The starting design was a 114-residue nanobody against EspL, an ESX-1 secretion-associated protein from Mycobacterium tuberculosis, and the modelling could not settle on how it sat against that target. Every structure and binding outcome here was computed, and none was measured.

EspL sequence: MSMDELDPHVARALTLAARFQSALDGTLNQMNNGSFRATDEAETVEVTINGHQWLTGLRIEDGLLKKLGAEAVAQRVNEALHNAQAAASAYNDAAGEQLTAALSAMSRAMNEGMA

Starting nanobody: QVQLVETGGGLVQPGGSLRLSCTASGFTFSNKVMTWYRQAPGKQRELVAVILPKPSPTNYTDSVRGRFTISRDNTKNMVYLQMNSLKPEDTAVYYCNVKSSDSWGQGTQVTVSS

Predicted structure:
């Protein structure tokens, strides 16, 4: 069935709904498929988390445990994890702001079409 | 008043490189999260990369990870996007922004074409 064969109001509504669904799916994909890497300030530990904030990677500079001991290295791991979570939050906030803007534009278009 | 000026775009062949620059003013730059976005014709603006304040952790959308690098210079109030291994799919107007800002610059056009 062609969009050209529909009532113009129905065709517009279907087009806007498709854009709404695409914007939502795109945002969910960005959040779900994300990979966020960060280090401690000294760049001796690197942490990777996924979009659900599960730890998926951990790299500790060779020899660091022997040099600093377990407690100091654990603190650097926690720092790197905090930084990765902050990066994930910032990324998700930016993606959410774009989704909100897109939904607002679609809502205005729908309201104007109804008037 | 937040002002953002993007430069460094241009025409480049696939596989090429460009470095984008963003000059920021009107806010305290050093403690803000900075972002790059891009918008291709007929598509919604998409997030490309983020960089946080010191120690400046970064993140990228999957399609550019490993090819693009975001960086910042807090002494110059600048954010950069180094784009390597460019693909036609990277063709877009690129914008920088600061978190929660409604102010946008004019953007800089990146065109990847053979």
């Amino acid at each position: 069935m062609s969009m050209d064969e529909l009532d113009p109001h129905v065709a517009r509504a279907l087009t806007l709904a498709a854009r709404f669904q695409s914007a939502l799916d795109g945002t969910l994909n960005q959040m779900n498929n994300g990979s966020f890497r960060a280090t401690d300030e000294a760049e001796t530990v690197e942490v990777t988390i996924n979009g659900h904030q599960w730890l998926t990677g951990l790299r500790i500079e060779d020899g660091l445990l022997k040099k600093l001991g377990a407690e100091a290295v654990a603190q650097r791991v926690n720092e790197a994890l905090h930084n990765a979570q902050a990066a994930a939050s910032a990324y998700n906030d930016a993606a959410g702001e774009q989704l909100t803007a897109a939904l607002s534009a679609m809502s205005r278009a729908m309201n104007e079409g109804m008037a | 008043q937040v002002q953002l000026v993007e430069t460094g775009g241009g025409l480049v062949q696939p596989g090429g490189s460009l470095r984008l620059s963003c000059t920021a003013s009107g806010f305290t730059f050093s403690n803000k999260v900075m972002t790059w976005y891009r918008q291709a014709p007929g598509k919604q603006r998409e997030l490309v990369a983020v960089i946080l304040p010191k120690p400046s952790p970064t993140n990228y959308t999957d399609s550019v990870r490993g090819r693009f690098t975001i960086s910042r210079d807090n002494t110059k109030n600048m954010v950069y996007l180094q784009m390597n291994s460019l693909k036609p799919e990277d063709t877009a107007v690129y914008y920088c922004n600061v978190k929660s800002s409604d102010s946008w610059g004019q953007g800089t056009q990146v065109t990847v074409s053979s």

Residues are numbered straight along each chain, with no antibody scheme. Each mutant was compared with its parent, the best design up to that point.

The first mutant paired V50F with N59I in CDR2, and predicted binding got worse. Both mutations added hydrophobic surface, which helps mainly when it meets a matching patch. Neither design had a reliable pose, so no contact explained the drop.

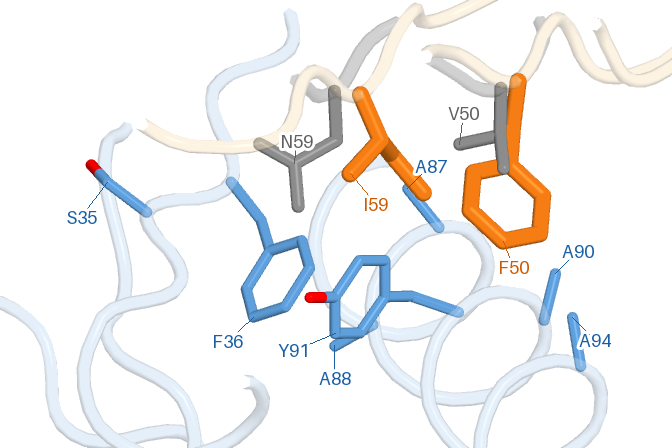
V50F and N59I near target S35, F36 and Y91, with old side chains in gray, new ones in orange and target residues in blue. The close-ups each come from a single predicted structure, whose polar contacts are dashed; a bond that most other predictions lack is treated as absent in the text.

The mutant with L52Y in CDR2 and S100R in CDR3 was expected to bind less tightly than the parent. It brought in an aromatic ring and a long, positively charged side chain, but its placement stayed uncertain and neither could be blamed individually.

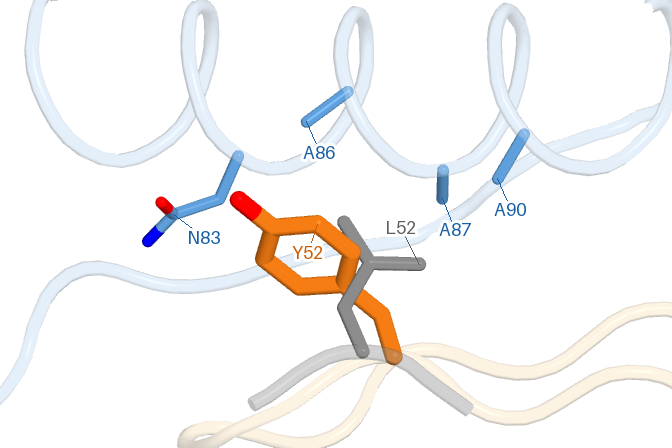
L52Y with target N83, A86, A87 and A90.

Combining L52Y with N59I made the nanobody a worse predicted binder. Each mutation had now lost with two different partners, although there was still no dependable interface to show why.

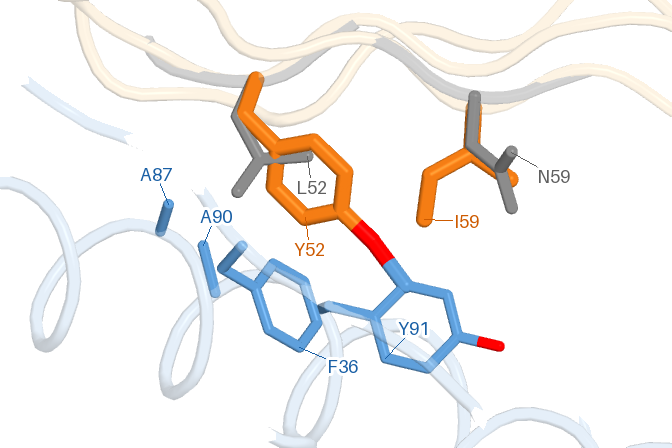
L52Y and N59I near target F36, A87, A90 and Y91, with the old binder laid onto the new pose.

When it came to K54H with P55T, predicted binding stayed about where it was. Giving up a lysine's charge and a proline's rigidity in CDR2 produced no clear binding mode, and the parent was kept.

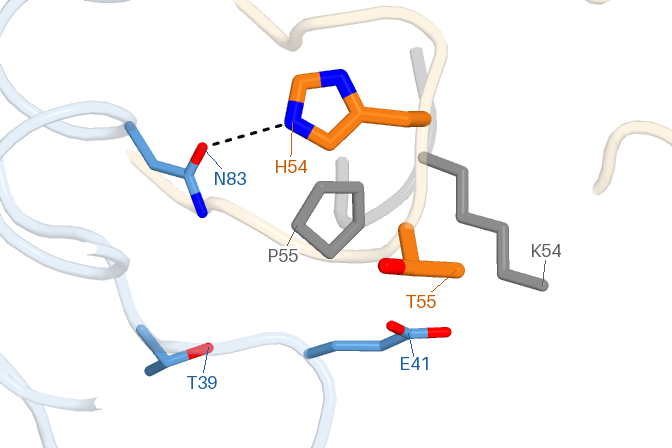
K54H and P55T beside target T39, E41 and N83.

The L52Y and P57M mutant was modelled as binding less tightly than the parent, again without a settled pose. Every mutant containing Y52 had lost, which suggested that tyrosine suited this CDR2 position poorly, though it was never tested alone.

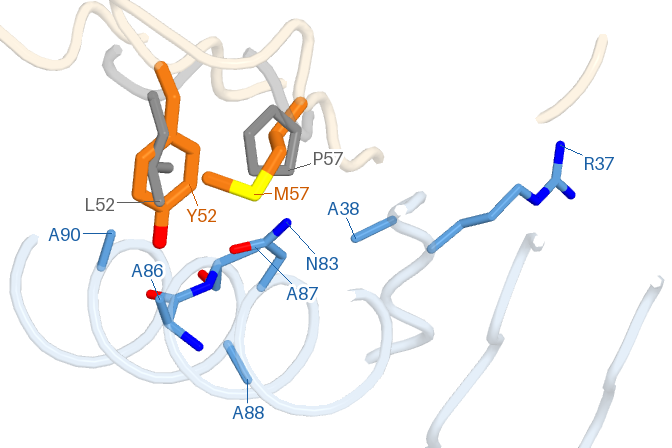
L52Y and P57M with target residues including R37, N83, A87 and A90.

K54I together with P57Y made the computed binding worse. These mutations put a branched hydrocarbon and an aromatic ring into CDR2, but the complex remained too uncertain to interpret.

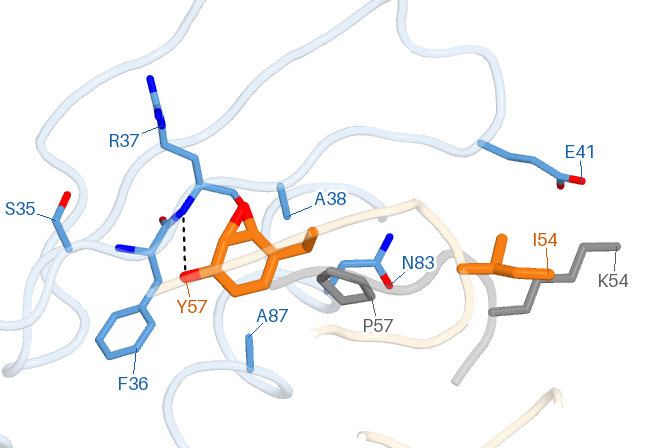
K54I and P57Y near target F36, R37, E41 and N83.

With V50E and P57V, predicted binding also fell. Burying a glutamate where a valine used to be can be costly, but without a trustworthy pose that was only a guess.

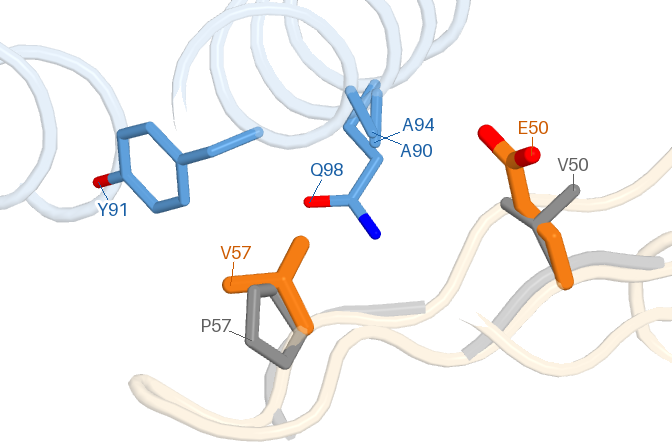
V50E and P57V with target A90, Y91, A94 and Q98, the old binder superposed on the new pose.

Taken as a pair, P57K and N59Y were expected to bind less tightly than the parent. The two larger CDR2 side chains gave no definite docking geometry to explain this, and the starting design remained the parent.

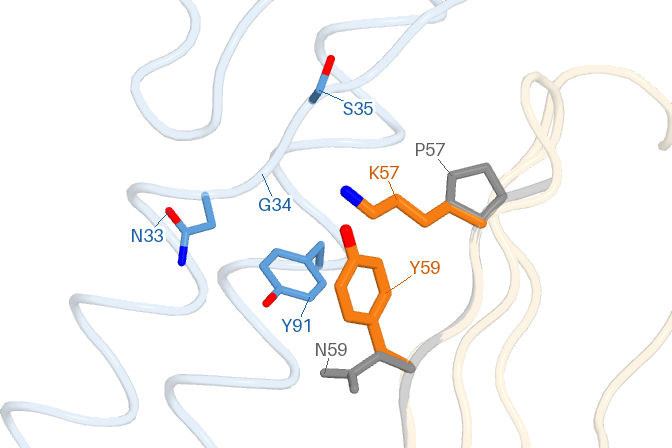
P57K and N59Y near target N33, G34, S35 and Y91, with the old binder overlaid on the new pose.

P57V with N59Q made the nanobody a far better predicted binder, and this mutant became the parent. A well-defined pose appeared. Binder V57 rested against N83 and A87 on a target helix, while binder Q59 hydrogen-bonded to the backbone of target S35, in a strand, and lay against target F36 and Y91.

A compact valine is a natural match for the shallow surface around an alanine. Glutamine can lay its methylenes along aromatic rings while its amide reaches a backbone group. Since P57V had already lost alongside V50E, it was not sufficient in every setting, and the gain belonged to the pair.

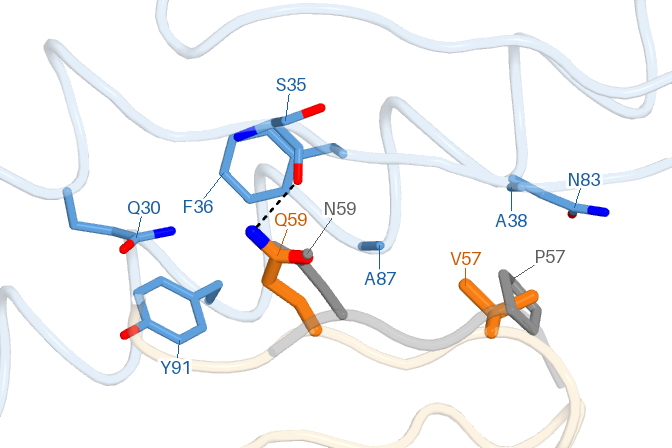
P57V and N59Q among target S35, F36, N83, A87 and Y91.

As for F29I in CDR1 with S56F in CDR2, predicted binding improved, and both were carried forward. Binder position 29 made no lasting target contact before or after. S56 had made none either, but F56 leaned on target loop residues D40 and E41. Even acidic residues offer backbone and methylene surface for a ring to cover, so this was the likelier source of the gain, though it was not isolated. The improvement came despite the loss of a salt bridge between binder K54 and target E79.

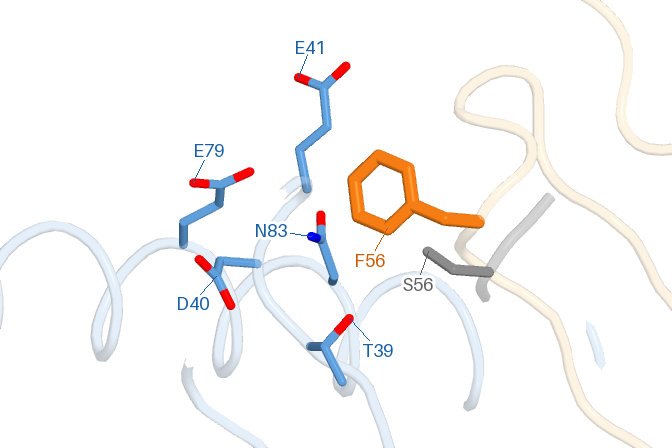
S56F with target T39, D40, E41, E79 and N83.

The mutant carrying T35D in CDR1 and K54R in CDR2 was predicted to bind far less tightly than the parent. Binder position 35 only grazed target A94 in either form. K54 had hydrogen-bonded to target N83, whereas R54 found no steady partner. Binder F56 also came away from target D40 and E41, and binder V33 from target A90. Arginine kept the charge, but its broader tip may have fitted poorly, and the new aspartate near a nonpolar surface may have cost something too.

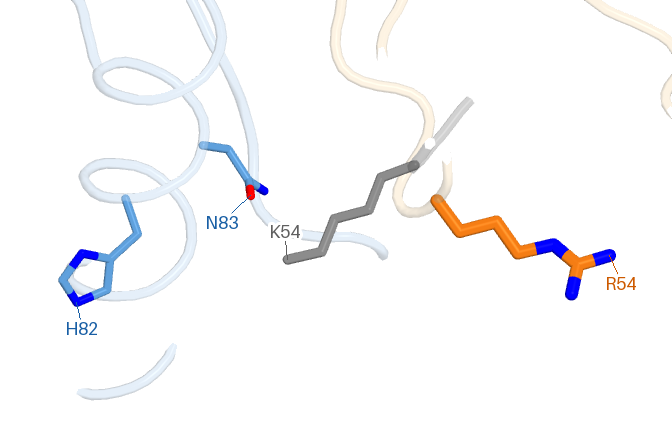
K54R beside target H82 and N83.

V50A with F56L made the modelled binding far worse. In the parent, binder V50 had sat against target Y91, and binder F56 against target D40 and E41. With both side chains made smaller, the nanobody could no longer be placed reliably. Removing packing surface at two sites at once was a plausible cause.

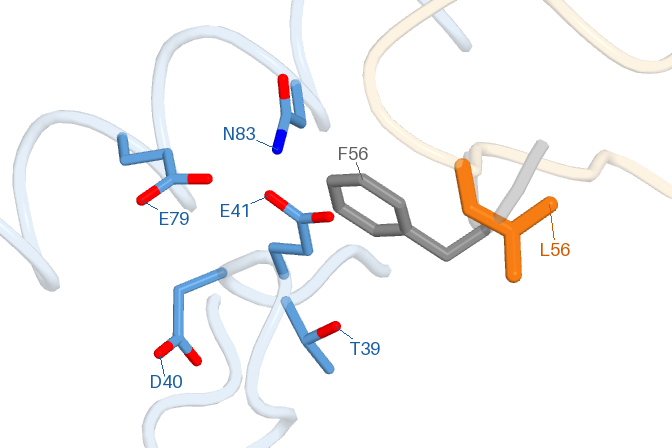
F56L near target D40, E41, E79 and N83, with the mutant laid onto the parent's pose.

When it came to K99L and S100P in CDR3, predicted binding got better, and this mutant became the parent. Binder K99 had lain against target D93 and formed a salt bridge with it. L99 gave up that charge pairing but touched target A90, D93 and A94, an alanine-rich helix face well suited to leucine.

Binder S100 had hydrogen-bonded to target E97 through both backbone and side chain. P100 merely brushed that glutamate, but binder S101 took over both kinds of bond. Proline may have shaped the loop to allow this handover, although its effect could not be separated from the leucine's.

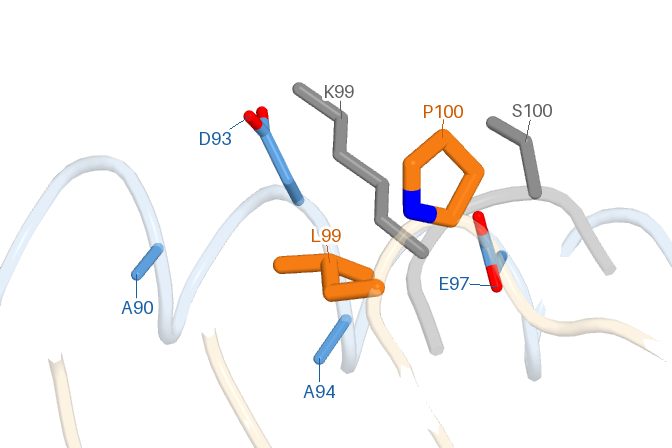
K99L and S100P with target A90, D93, A94 and E97.

The F56H and V57G mutant was expected to bind far less tightly than the parent. Binder H56 touched target E43 in place of D40 and E41, and G57 lost the valine's contacts with target N83 and A87. The hydrogen bond from binder K54 to target N83 went as well. Glycine removes a side chain and frees the backbone, so together with the more polar ring it may have loosened this whole stretch of CDR2.

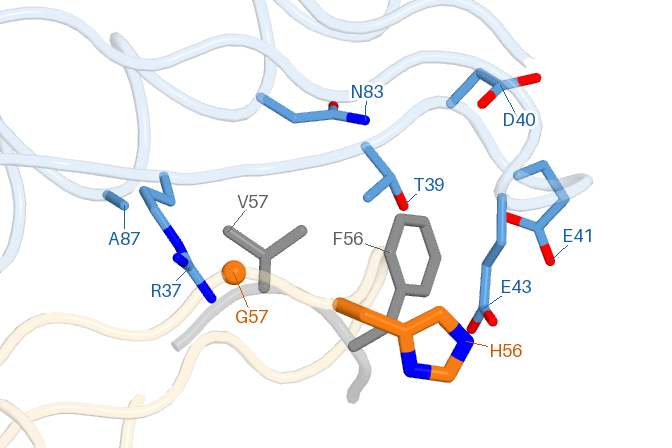
F56H and V57G near target D40, E41, E43, N83 and A87.

K54H with S101T made the nanobody a far worse predicted binder. In CDR3, T101 kept the serine's backbone and side-chain hydrogen bonds to target E97. In CDR2, H54 lost the bond to target N83, and binder F56 again left target D40 and E41. That pointed to the shorter histidine as the likelier problem. K54H had been tolerated alongside P55T, but that earlier parent had no defined interface to lose.

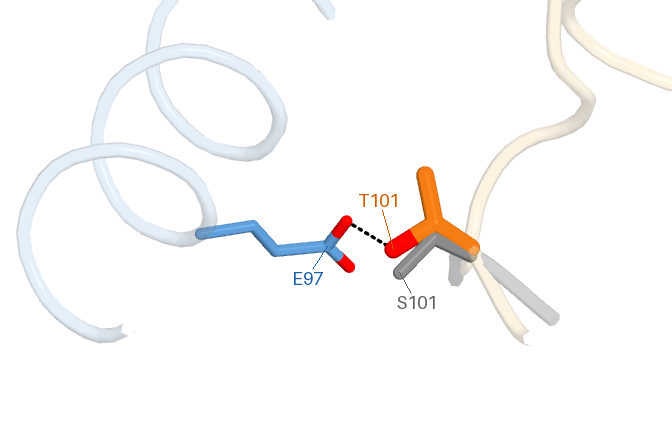
S101T beside target E97.

With F56S and Q59N, computed binding dropped sharply. Both restored the starting residues in CDR2. Binder S56 lost the ring's contacts with target D40 and E41. Binder N59 still touched target F36 but no longer reached Y91 or the S35 backbone, consistent with its being one methylene shorter. In the framework, Y37 gained a hydrogen bond to the backbone of target A94 while Q44 lost contact with target A102, and the new bond evidently did not compensate.

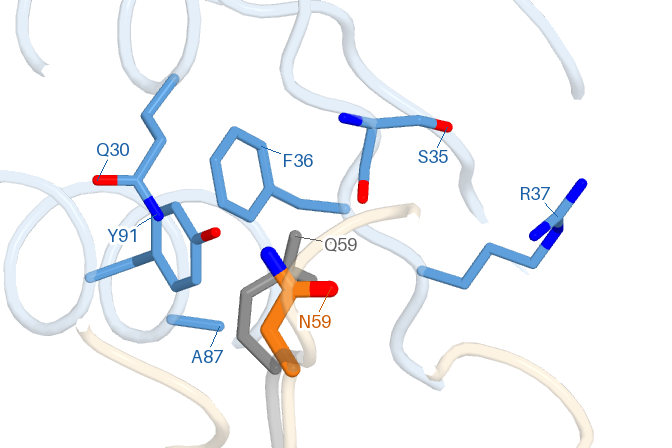
Q59N with target residues including S35, F36, R37 and Y91.

The mutant with T58Q in CDR2 and S101N in CDR3 was predicted to bind far less tightly than the parent. Binder position 58 only skimmed target R37 and A87 either way. Binder N101 kept the backbone hydrogen bond to target E97 but lost the side-chain one that both serine and threonine had made, suggesting that a short hydroxyl suited that glutamate better. Binder V33 and L99 also lost their packing against target A90 and D93 respectively, and binder R45 its hydrogen bond to target Q98.

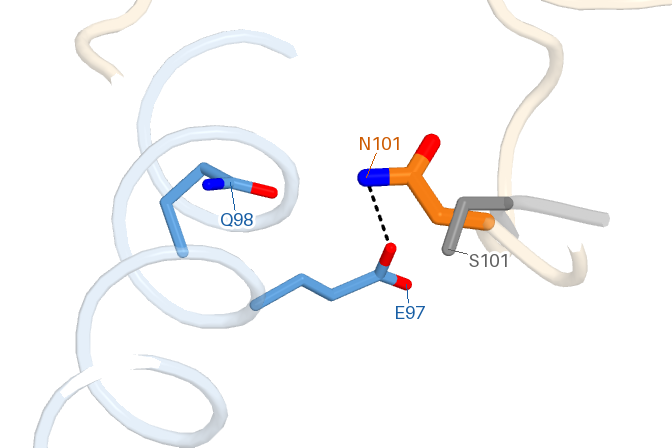
S101N next to target E97 and Q98.

The best design overall was therefore the one carrying F29I, S56F, P57V, N59Q, K99L and S100P. It had a confidently modelled interface and was predicted to bind far better than the start.

Final nanobody: QVQLVETGGGLVQPGGSLRLSCTASGFTISNKVMTWYRQAPGKQRELVAVILPKPFVTQYTDSVRGRFTISRDNTKNMVYLQMNSLKPEDTAVYYCNVLPSDSWGQGTQVTVSS

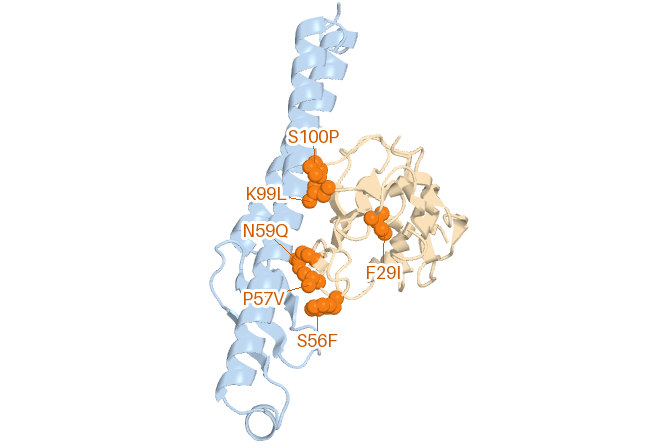
The whole final complex, with EspL in pale blue, the nanobody in pale orange and the side chains that differ from the start as orange spheres.

For this target, the predictions favored nonpolar side chains along the alanine-rich helix. Binder V33, L52, V57 and L99 between them covered target A86, A87, A90 and A94, while binder L47 and V50 met target Y91. They also favored phenylalanine at binder position 56, against the target's D40 and E41 loop.

Around that packing, they favored polar groups of suitable reach: lysine at binder position 54 for target N83, glutamine at 59 for the target S35 backbone, and a small hydroxyl at 101 for target E97. The unmutated framework added hydrogen bonds, including binder R45 to target Q98 and binder T61 to target Y91.

Because all mutations came in pairs, these preferences remain inferences. With that caveat, the predictions argued against shrinking binder positions 50, 56, 57 or 59, putting tyrosine at 52 or asparagine at 101, adding acidic residues at 35 or 50, and treating arginine or histidine as a stand-in for K54.